Q: The target is a nuclear transport factor 2 family protein from Bacteroidota: MKINVPKDCDNAPKRKIIRDFIIAWFKKEWSDIENIIEDEFQFRIVGKQTVENKKDLQKYLQNGVEVTTLTIDEVLSHGKFGACNGSVELNKQTIDFAYFFSFKSAGKNTVTKISEYKIPCKN

The starting antibody Fv, numbered sequentially along each chain, is: VH: QVQLQESGPGLVKPSQTLSLTCSFSGFSLDYSEESVGWIRQPSGKGLEWLAYIFFDDEKDYNPSLKSRLTISKDTSKNQVSLKITSVTAADTAVYFCARTLFQIFDYWGQGTLVTVSS VL: DIQMTQSTSSLSASVGDRVTITCRASQRIRDFVAWYQQKPGKAVKLLIYYANKLQSGVPSRFSGSGSGTDYTLTISSLQQEDFATYFCQQTFNYPYTFGQGTKLEIK

Predicted complex (target, then binder):
Amino acid sequence: MKINVPKDCDNAPKRKIIRDFIIAWFKKEWSDIENIIEDEFQFRIVGKQTVENKKDLQKYLQNGVEVTTLTIDEVLSHGKFGACNGSVELNKQTIDFAYFFSFKSAGKNTVTKISEYKIPCKN
Amino acid sequence: QVQLQESGPGLVKPSQTLSLTCSFSGFSLDYSEESVGWIRQPSGKGLEWLAYIFFDDEKDYNPSLKSRLTISKDTSKNQVSLKITSVTAADTAVYFCARTLFQIFDYWGQGTLVTVSS
Amino acid sequence: DIQMTQSTSSLSASVGDRVTITCRASQRIRDFVAWYQQKPGKAVKLLIYYANKLQSGVPSRFSGSGSGTDYTLTISSLQQEDFATYFCQQTFNYPYTFGQGTKLEIK
Repeated sequence: MKINVPKDCDNAPKRKIIRDFIIAWFKKEWSDIENIIEDEFQFRIVGKQTVENKKDLQKYLQNGVEVTTLTIDEVLSHGKFGACNGSVELNKQTIDFAYFFSFKSAGKNTVTKISEYKIPCKN
Repeated sequence: QVQLQESGPGLVKPSQTLSLTCSFSGFSLDYSEESVGWIRQPSGKGLEWLAYIFFDDEKDYNPSLKSRLTISKDTSKNQVSLKITSVTAADTAVYFCARTLFQIFDYWGQGTLVTVSS
Repeated sequence: DIQMTQSTSSLSASVGDRVTITCRASQRIRDFVAWYQQKPGKAVKLLIYYANKLQSGVPSRFSGSGSGTDYTLTISSLQQEDFATYFCQQTFNYPYTFGQGTKLEIK
């Protein structure tokens, strides 16, 4: 998988966590996902459903698409909130995404809520 | 230039409440990635993070001490205060306040010694 | 809680020596490590953050390295003013714990 992402994330810890989360997410590296999400979390698949336990989230991750290229364009954070956007490429198709994150607090790097927005694009 | 200065009672009797004040200048604690925190160091021992407070009044406490700690701020005076209830001899230490930027303590005060003794 | 261990409590060295101080985390901390210098009666000074980034105003003889759970602070050519106690700290998750410290003494 080809990975095009910001390197230093403006030395912002929550931006670094978001970048690394998205990398681990599209690599399907569950251990790196699990260790930063709270036991009581929400993962909202916008337009479909909300996942609220780790077993169901792991299943959603493993059933996800296999990608060849990941690009993260912007990573932003402010207080306990953060977001990123970008795209992935698979089977000559591009999916544009945005992810919004809520952290437990401004001072804590664990995640309590994620909203996933995905928009398939055709050639 | 960023500066912080601790003030405290010097001597506190067991079971009393320890009150500390951090006065700072060179920043205003009005930016979401800034906080002021408290660290202590017992004589001849390591550093122990206690609590910090953000511009929006979000607070984090060391879980091992959380039940005894209260952090608060007065942004009009550029001050942050820490209270520790029910002190014992184990609370004898040098107390530092420090600014954090992105959870890194980039500027520290010189520290104030607090002794808990009968 | 994430524990930070500095296995060496004290280290003797001479001016001009290369000195390495180590720190181990009880779990992976993704390079969220800071290094501090403490001298008696002085404010603690930040040296290194995010494992290897040099704080503004810190001499270039200080450097940081490591990954995962194992991190190091290196002083490439020790100066008289570098005799102090050095602490590591993880900044990954609360409580943001410190190592026990390594006192660097003149030989």

A: All structures, and all gains or losses in binding, are computed rather than measured.

Q: How do F to Y at heavy-chain position 54 and N to D at light-chain position 93 alter recognition of the target?

A: Predicted recognition worsens sharply. Heavy-chain F54 rests against target A106 and G107, while light-chain N93 grazes target T110. The variant cannot be placed reliably, so contacts do not reveal which replacement is responsible.

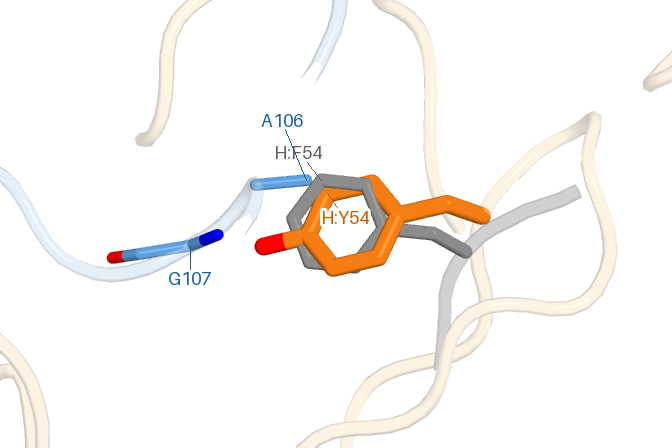
Heavy-chain position 54 changes from F (gray) to Y (orange) beside target A106 and G107 (blue). In every panel, a dashed line is a polar contact in that particular model; the text counts only contacts that most of the models share.

Q: Are S to G at heavy-chain position 32 and D to E at heavy-chain position 60 beneficial?

A: No, they are predicted to be detrimental. Heavy-chain S32 brushes target H78 and G79, and heavy-chain D60 forms a salt bridge with target K108. Glycine might loosen its loop, but there is no dependable structure to check.

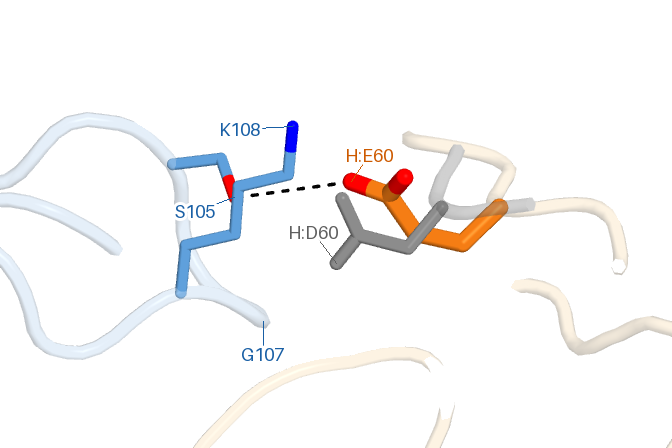
Heavy-chain D to E at position 60, with target S105, G107 and K108.

Q: Which way do Q to N at heavy-chain position 103 and N to G at light-chain position 93 shift affinity?

A: Neither way; predicted affinity is about unchanged, so the starting design stays. The shorter amide trades hydrogen bonds to target N109 and the A106 backbone for one to the G107 backbone. Glycine gives up only a glancing contact with target T110.

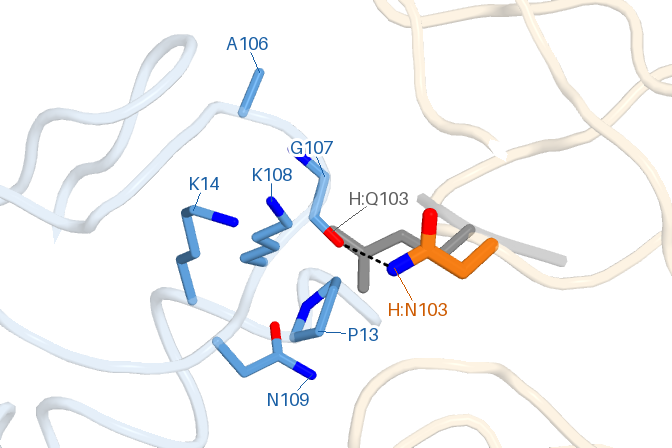
Heavy-chain Q to N at position 103, with target A106, G107 and N109.

Q: After K to R at light-chain position 53 and Y to T at light-chain position 94, does the binder attach better?

A: Yes, it is predicted to attach far better, and both replacements carry forward. Where tyrosine simply leans on target K108, light-chain T94 hydrogen-bonds to it and pairs backbone to backbone with target G107. The smaller side chain may let the loops approach. Light-chain R53 hydrogen-bonds to target N11, but loses the salt bridge to target D8 and sits near the target's like-charged K16. Threonine seems the likelier contributor, though neither is tested alone.

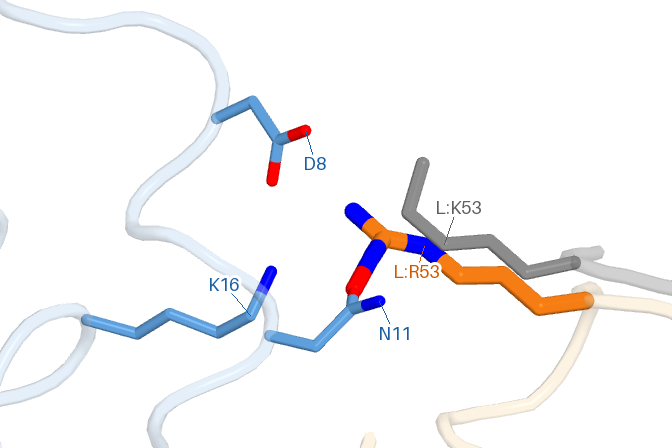
Light-chain K to R at position 53, with target D8, N11 and K16.

Q: Do F to Y at heavy-chain position 102 and R to K at light-chain position 28 make a stronger binder?

A: No, it is expected to bind about as well, and neither is kept. Either ring covers target A12 and P13. Lysine loses the salt bridge to target D32, suggesting that this pairing is dispensable.

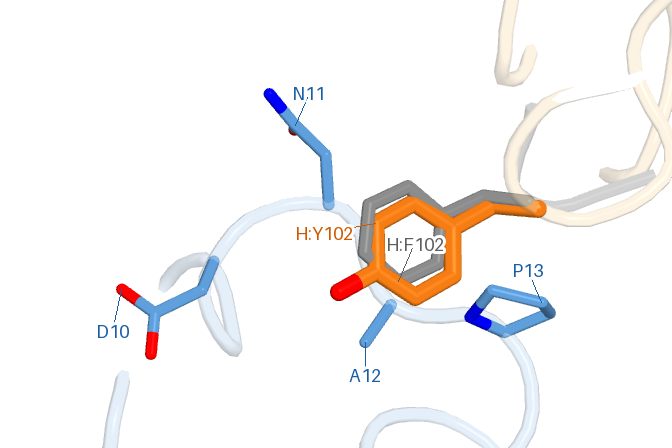
Heavy-chain F to Y at position 102, with target N11, A12 and P13.

Q: How does recognition respond to light-chain R to K at position 28, Y to F at 49, T to V at 94 and Y to H at 96?

A: Modelled recognition worsens greatly. The bridge to target D32 goes again, while phenylalanine settles against target N11. Valine retains the backbone pairing with target G107 but loses the hydrogen bonds to K108. Histidine still bonds to target G107 without tyrosine's packing. A poorer grip on this loop may explain the loss.

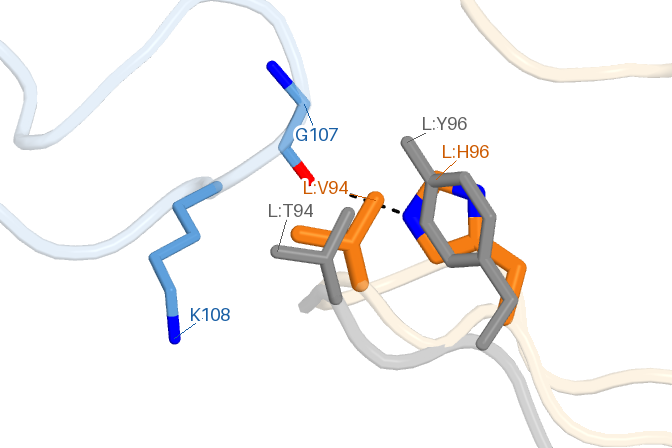
Light-chain T to V at position 94 and Y to H at 96, with target G107 and K108.

Q: Do light-chain F to L at position 92 and T to N at 94 benefit engagement?

A: No, they are predicted to be very detrimental. Beforehand, light-chain F92 lies against target N109 and T110 and bonds to N109 through its backbone, while light-chain T94 holds target G107 and K108. The variant has no reliable placement, perhaps because neighbouring anchors change together.

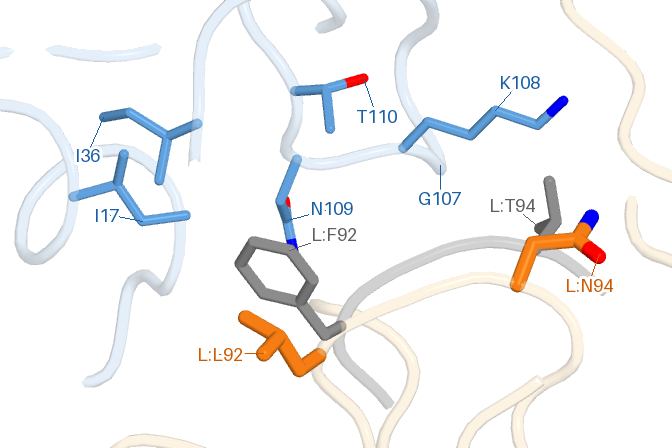
Light-chain F to L at position 92 and T to N at 94, with target G107 through T110.

Q: Where does affinity move with light-chain F to W at position 32 and F to T at 92?

A: Steeply downward, by prediction. Light-chain F32 fits against the target's nonpolar P13 and I17. Tryptophan may crowd that spot, while threonine removes the ring beside target N109 and T110, but the new contacts are uncertain.

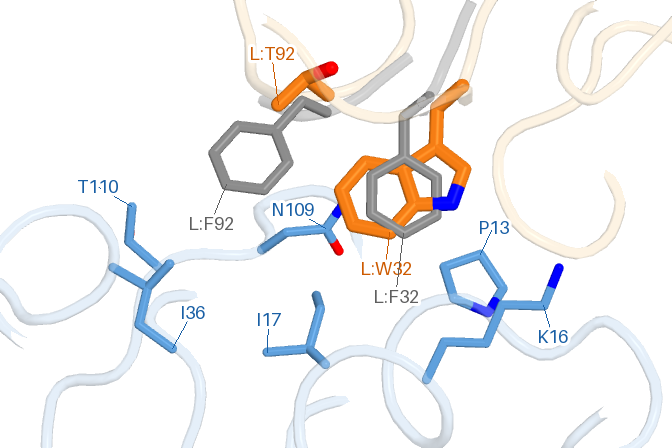
Light-chain F to W at position 32 and F to T at 92, with target P13, I17, N109 and T110.

Q: With F to D at heavy-chain position 102 and R to Y at light-chain position 30, is attachment better?

A: No, predicted attachment is poorer. Aspartate keeps contact with target P13 but loses A12, and its charge probably suits this nonpolar patch badly. Tyrosine still reaches target D32 and I36 but drops the hydrogen bond to N35. Heavy-chain S32 also lets go of target H78.

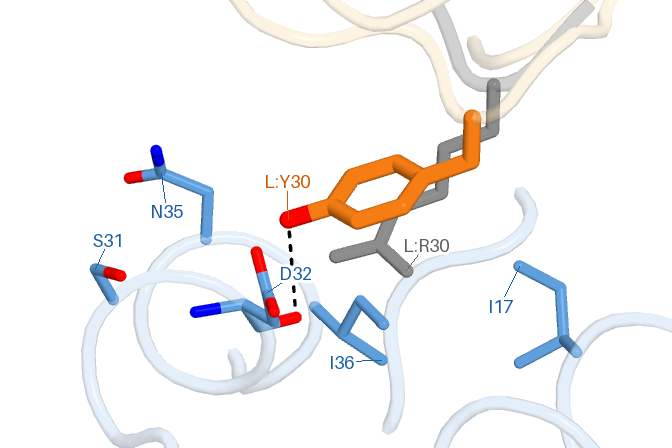
Light-chain R to Y at position 30, with target D32, N35 and I36.

Q: Is the binder stronger with E to D at heavy-chain position 58 and N to H at light-chain position 93?

A: No, it is predicted to be weaker. The shorter acid keeps its bond to the target A106 backbone but no longer packs there. In the best design so far, light-chain N93 touches target K108 and bonds to the N109 backbone; histidine merely skims that loop. Light-chain F92 and T94 also lose their backbone-to-backbone bonds, suggesting a misaligned loop.

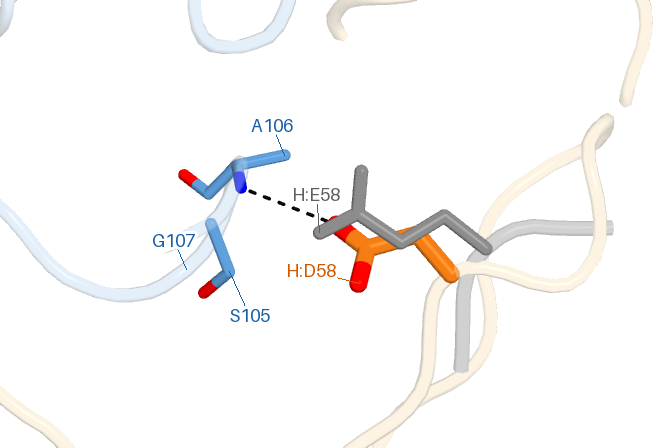
Heavy-chain E to D at position 58, with target S105, A106 and G107.

Q: What happens to recognition with heavy-chain S to L at position 32 and E to Q at 33, plus light-chain F to H at 32 and T to W at 94?

A: Computed recognition is much worse. The outgoing residues engage target H78, the G79 backbone, P13 and I17, and G107 and K108, respectively. Without a trustworthy structure, this trial cannot apportion the loss.

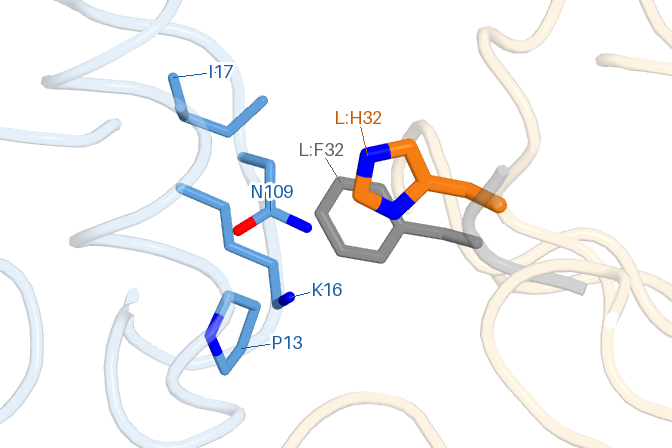
Light-chain F to H at position 32, overlaid on the earlier design's pose, with target P13 and I17.

Q: Can light-chain F to L at position 32 and T to Y at 91 be regarded as beneficial?

A: Yes, a benefit is predicted, and this becomes the best design so far. Leucine stays on target P13 and exchanges I17 for N109. Where threonine only grazes target N109, light-chain Y91 bonds to it through its backbone and rests on target P13. The smaller leucine may make room for the new ring.

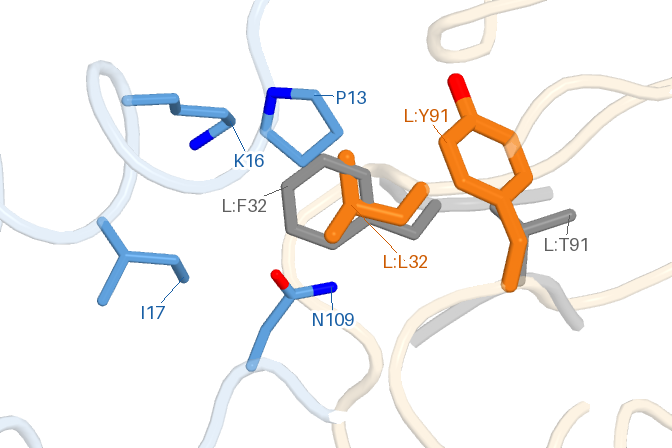
Light-chain F to L at position 32 and T to Y at 91, with target P13, I17 and N109.

Q: Does it attach better after heavy-chain S to P at position 32, F to Y at 54 and D to E at 60, plus light-chain R to H at 30?

A: Yes, modelled attachment improves, and all are kept. Proline stays against target H78 without serine's hydrogen bond, and tyrosine stays on target A106. Where aspartate scarcely reaches target K108, the longer glutamate forms a salt bridge and also bonds to target S105. Histidine keeps target I17, loses the D32 backbone bond, and adds I36 packing and hydrogen bonds to K16 and N35. Heavy-chain Y54 and E60 both appear in earlier losing trials, so context evidently matters.

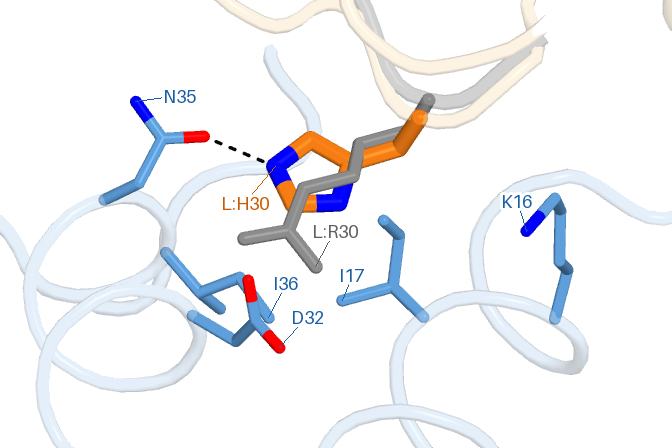
Light-chain R to H at position 30, with target K16, I17, N35 and I36.

Q: Is binding stronger with heavy-chain E to L at position 33, plus light-chain Y to N at 50, F to N at 92 and N to H at 93?

A: No, predicted binding is far weaker. Leucine's side chain cannot reproduce glutamate's hydrogen bond to the target G79 backbone. The light chain loses rings covering target N11, K16, I17, N109 and T110, along with an asparagine bonded to N109. The resulting arrangement is unresolved.

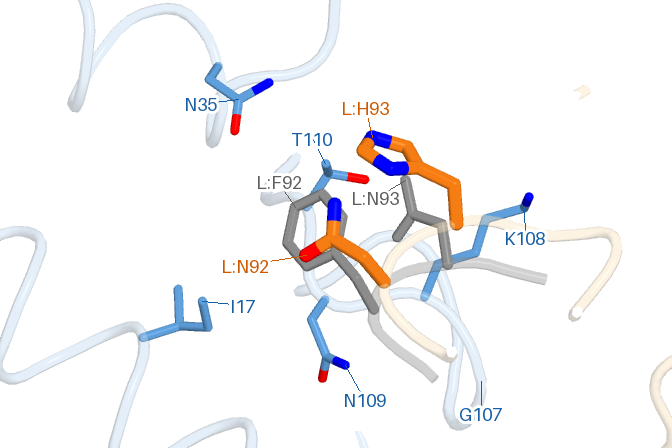
Light-chain F to N at position 92 and N to H at 93, overlaid on the earlier design's pose, with target I17 and K108 through T110.

Q: Which design is best overall?

A: This one, with a confidently modelled interface and far better predicted binding than the start: VH: QVQLQESGPGLVKPSQTLSLTCSFSGFSLDYPEESVGWIRQPSGKGLEWLAYIYFDDEKEYNPSLKSRLTISKDTSKNQVSLKITSVTAADTAVYFCARTLFQIFDYWGQGTLVTVSS VL: DIQMTQSTSSLSASVGDRVTITCRASQRIHDLVAWYQQKPGKAVKLLIYYANRLQSGVPSRFSGSGSGTDYTLTISSLQQEDFATYFCQQYFNTPYTFGQGTKLEIK

It carries heavy-chain P32, Y54 and E60, and light-chain H30, L32, R53, Y91 and T94.

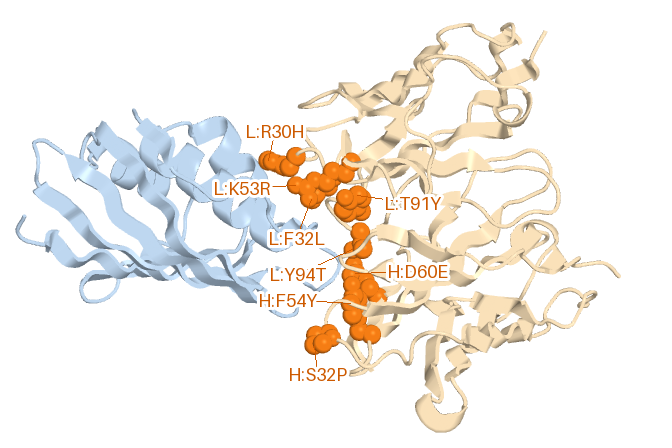
The final complex, with the target pale blue, the binder pale orange and changed side chains as orange spheres.

Q: What does this target want from a binder?

A: The predictions favor close hydrogen bonding along the target loop from S105 to T110, often through backbone. Light-chain positions 91 to 94 supply two aromatics, an amide and a small hydroxyl side chain. Heavy-chain Y52 and Y54 add rings, E58 and E60 long acids, and Q103 another amide.

They also favor nonpolar cover for target P13, from heavy-chain F102 and light-chain L32 and Y91. Nearby, light-chain H30 combines packing with hydrogen bonding, and light-chain D31 and R53 pair with target K16 and D8.

They disfavor an acid at heavy-chain position 102 and disturbing light-chain F92, light-chain T94 or heavy-chain E33. Every trial replacing one of those three fares far worse, though always alongside other replacements.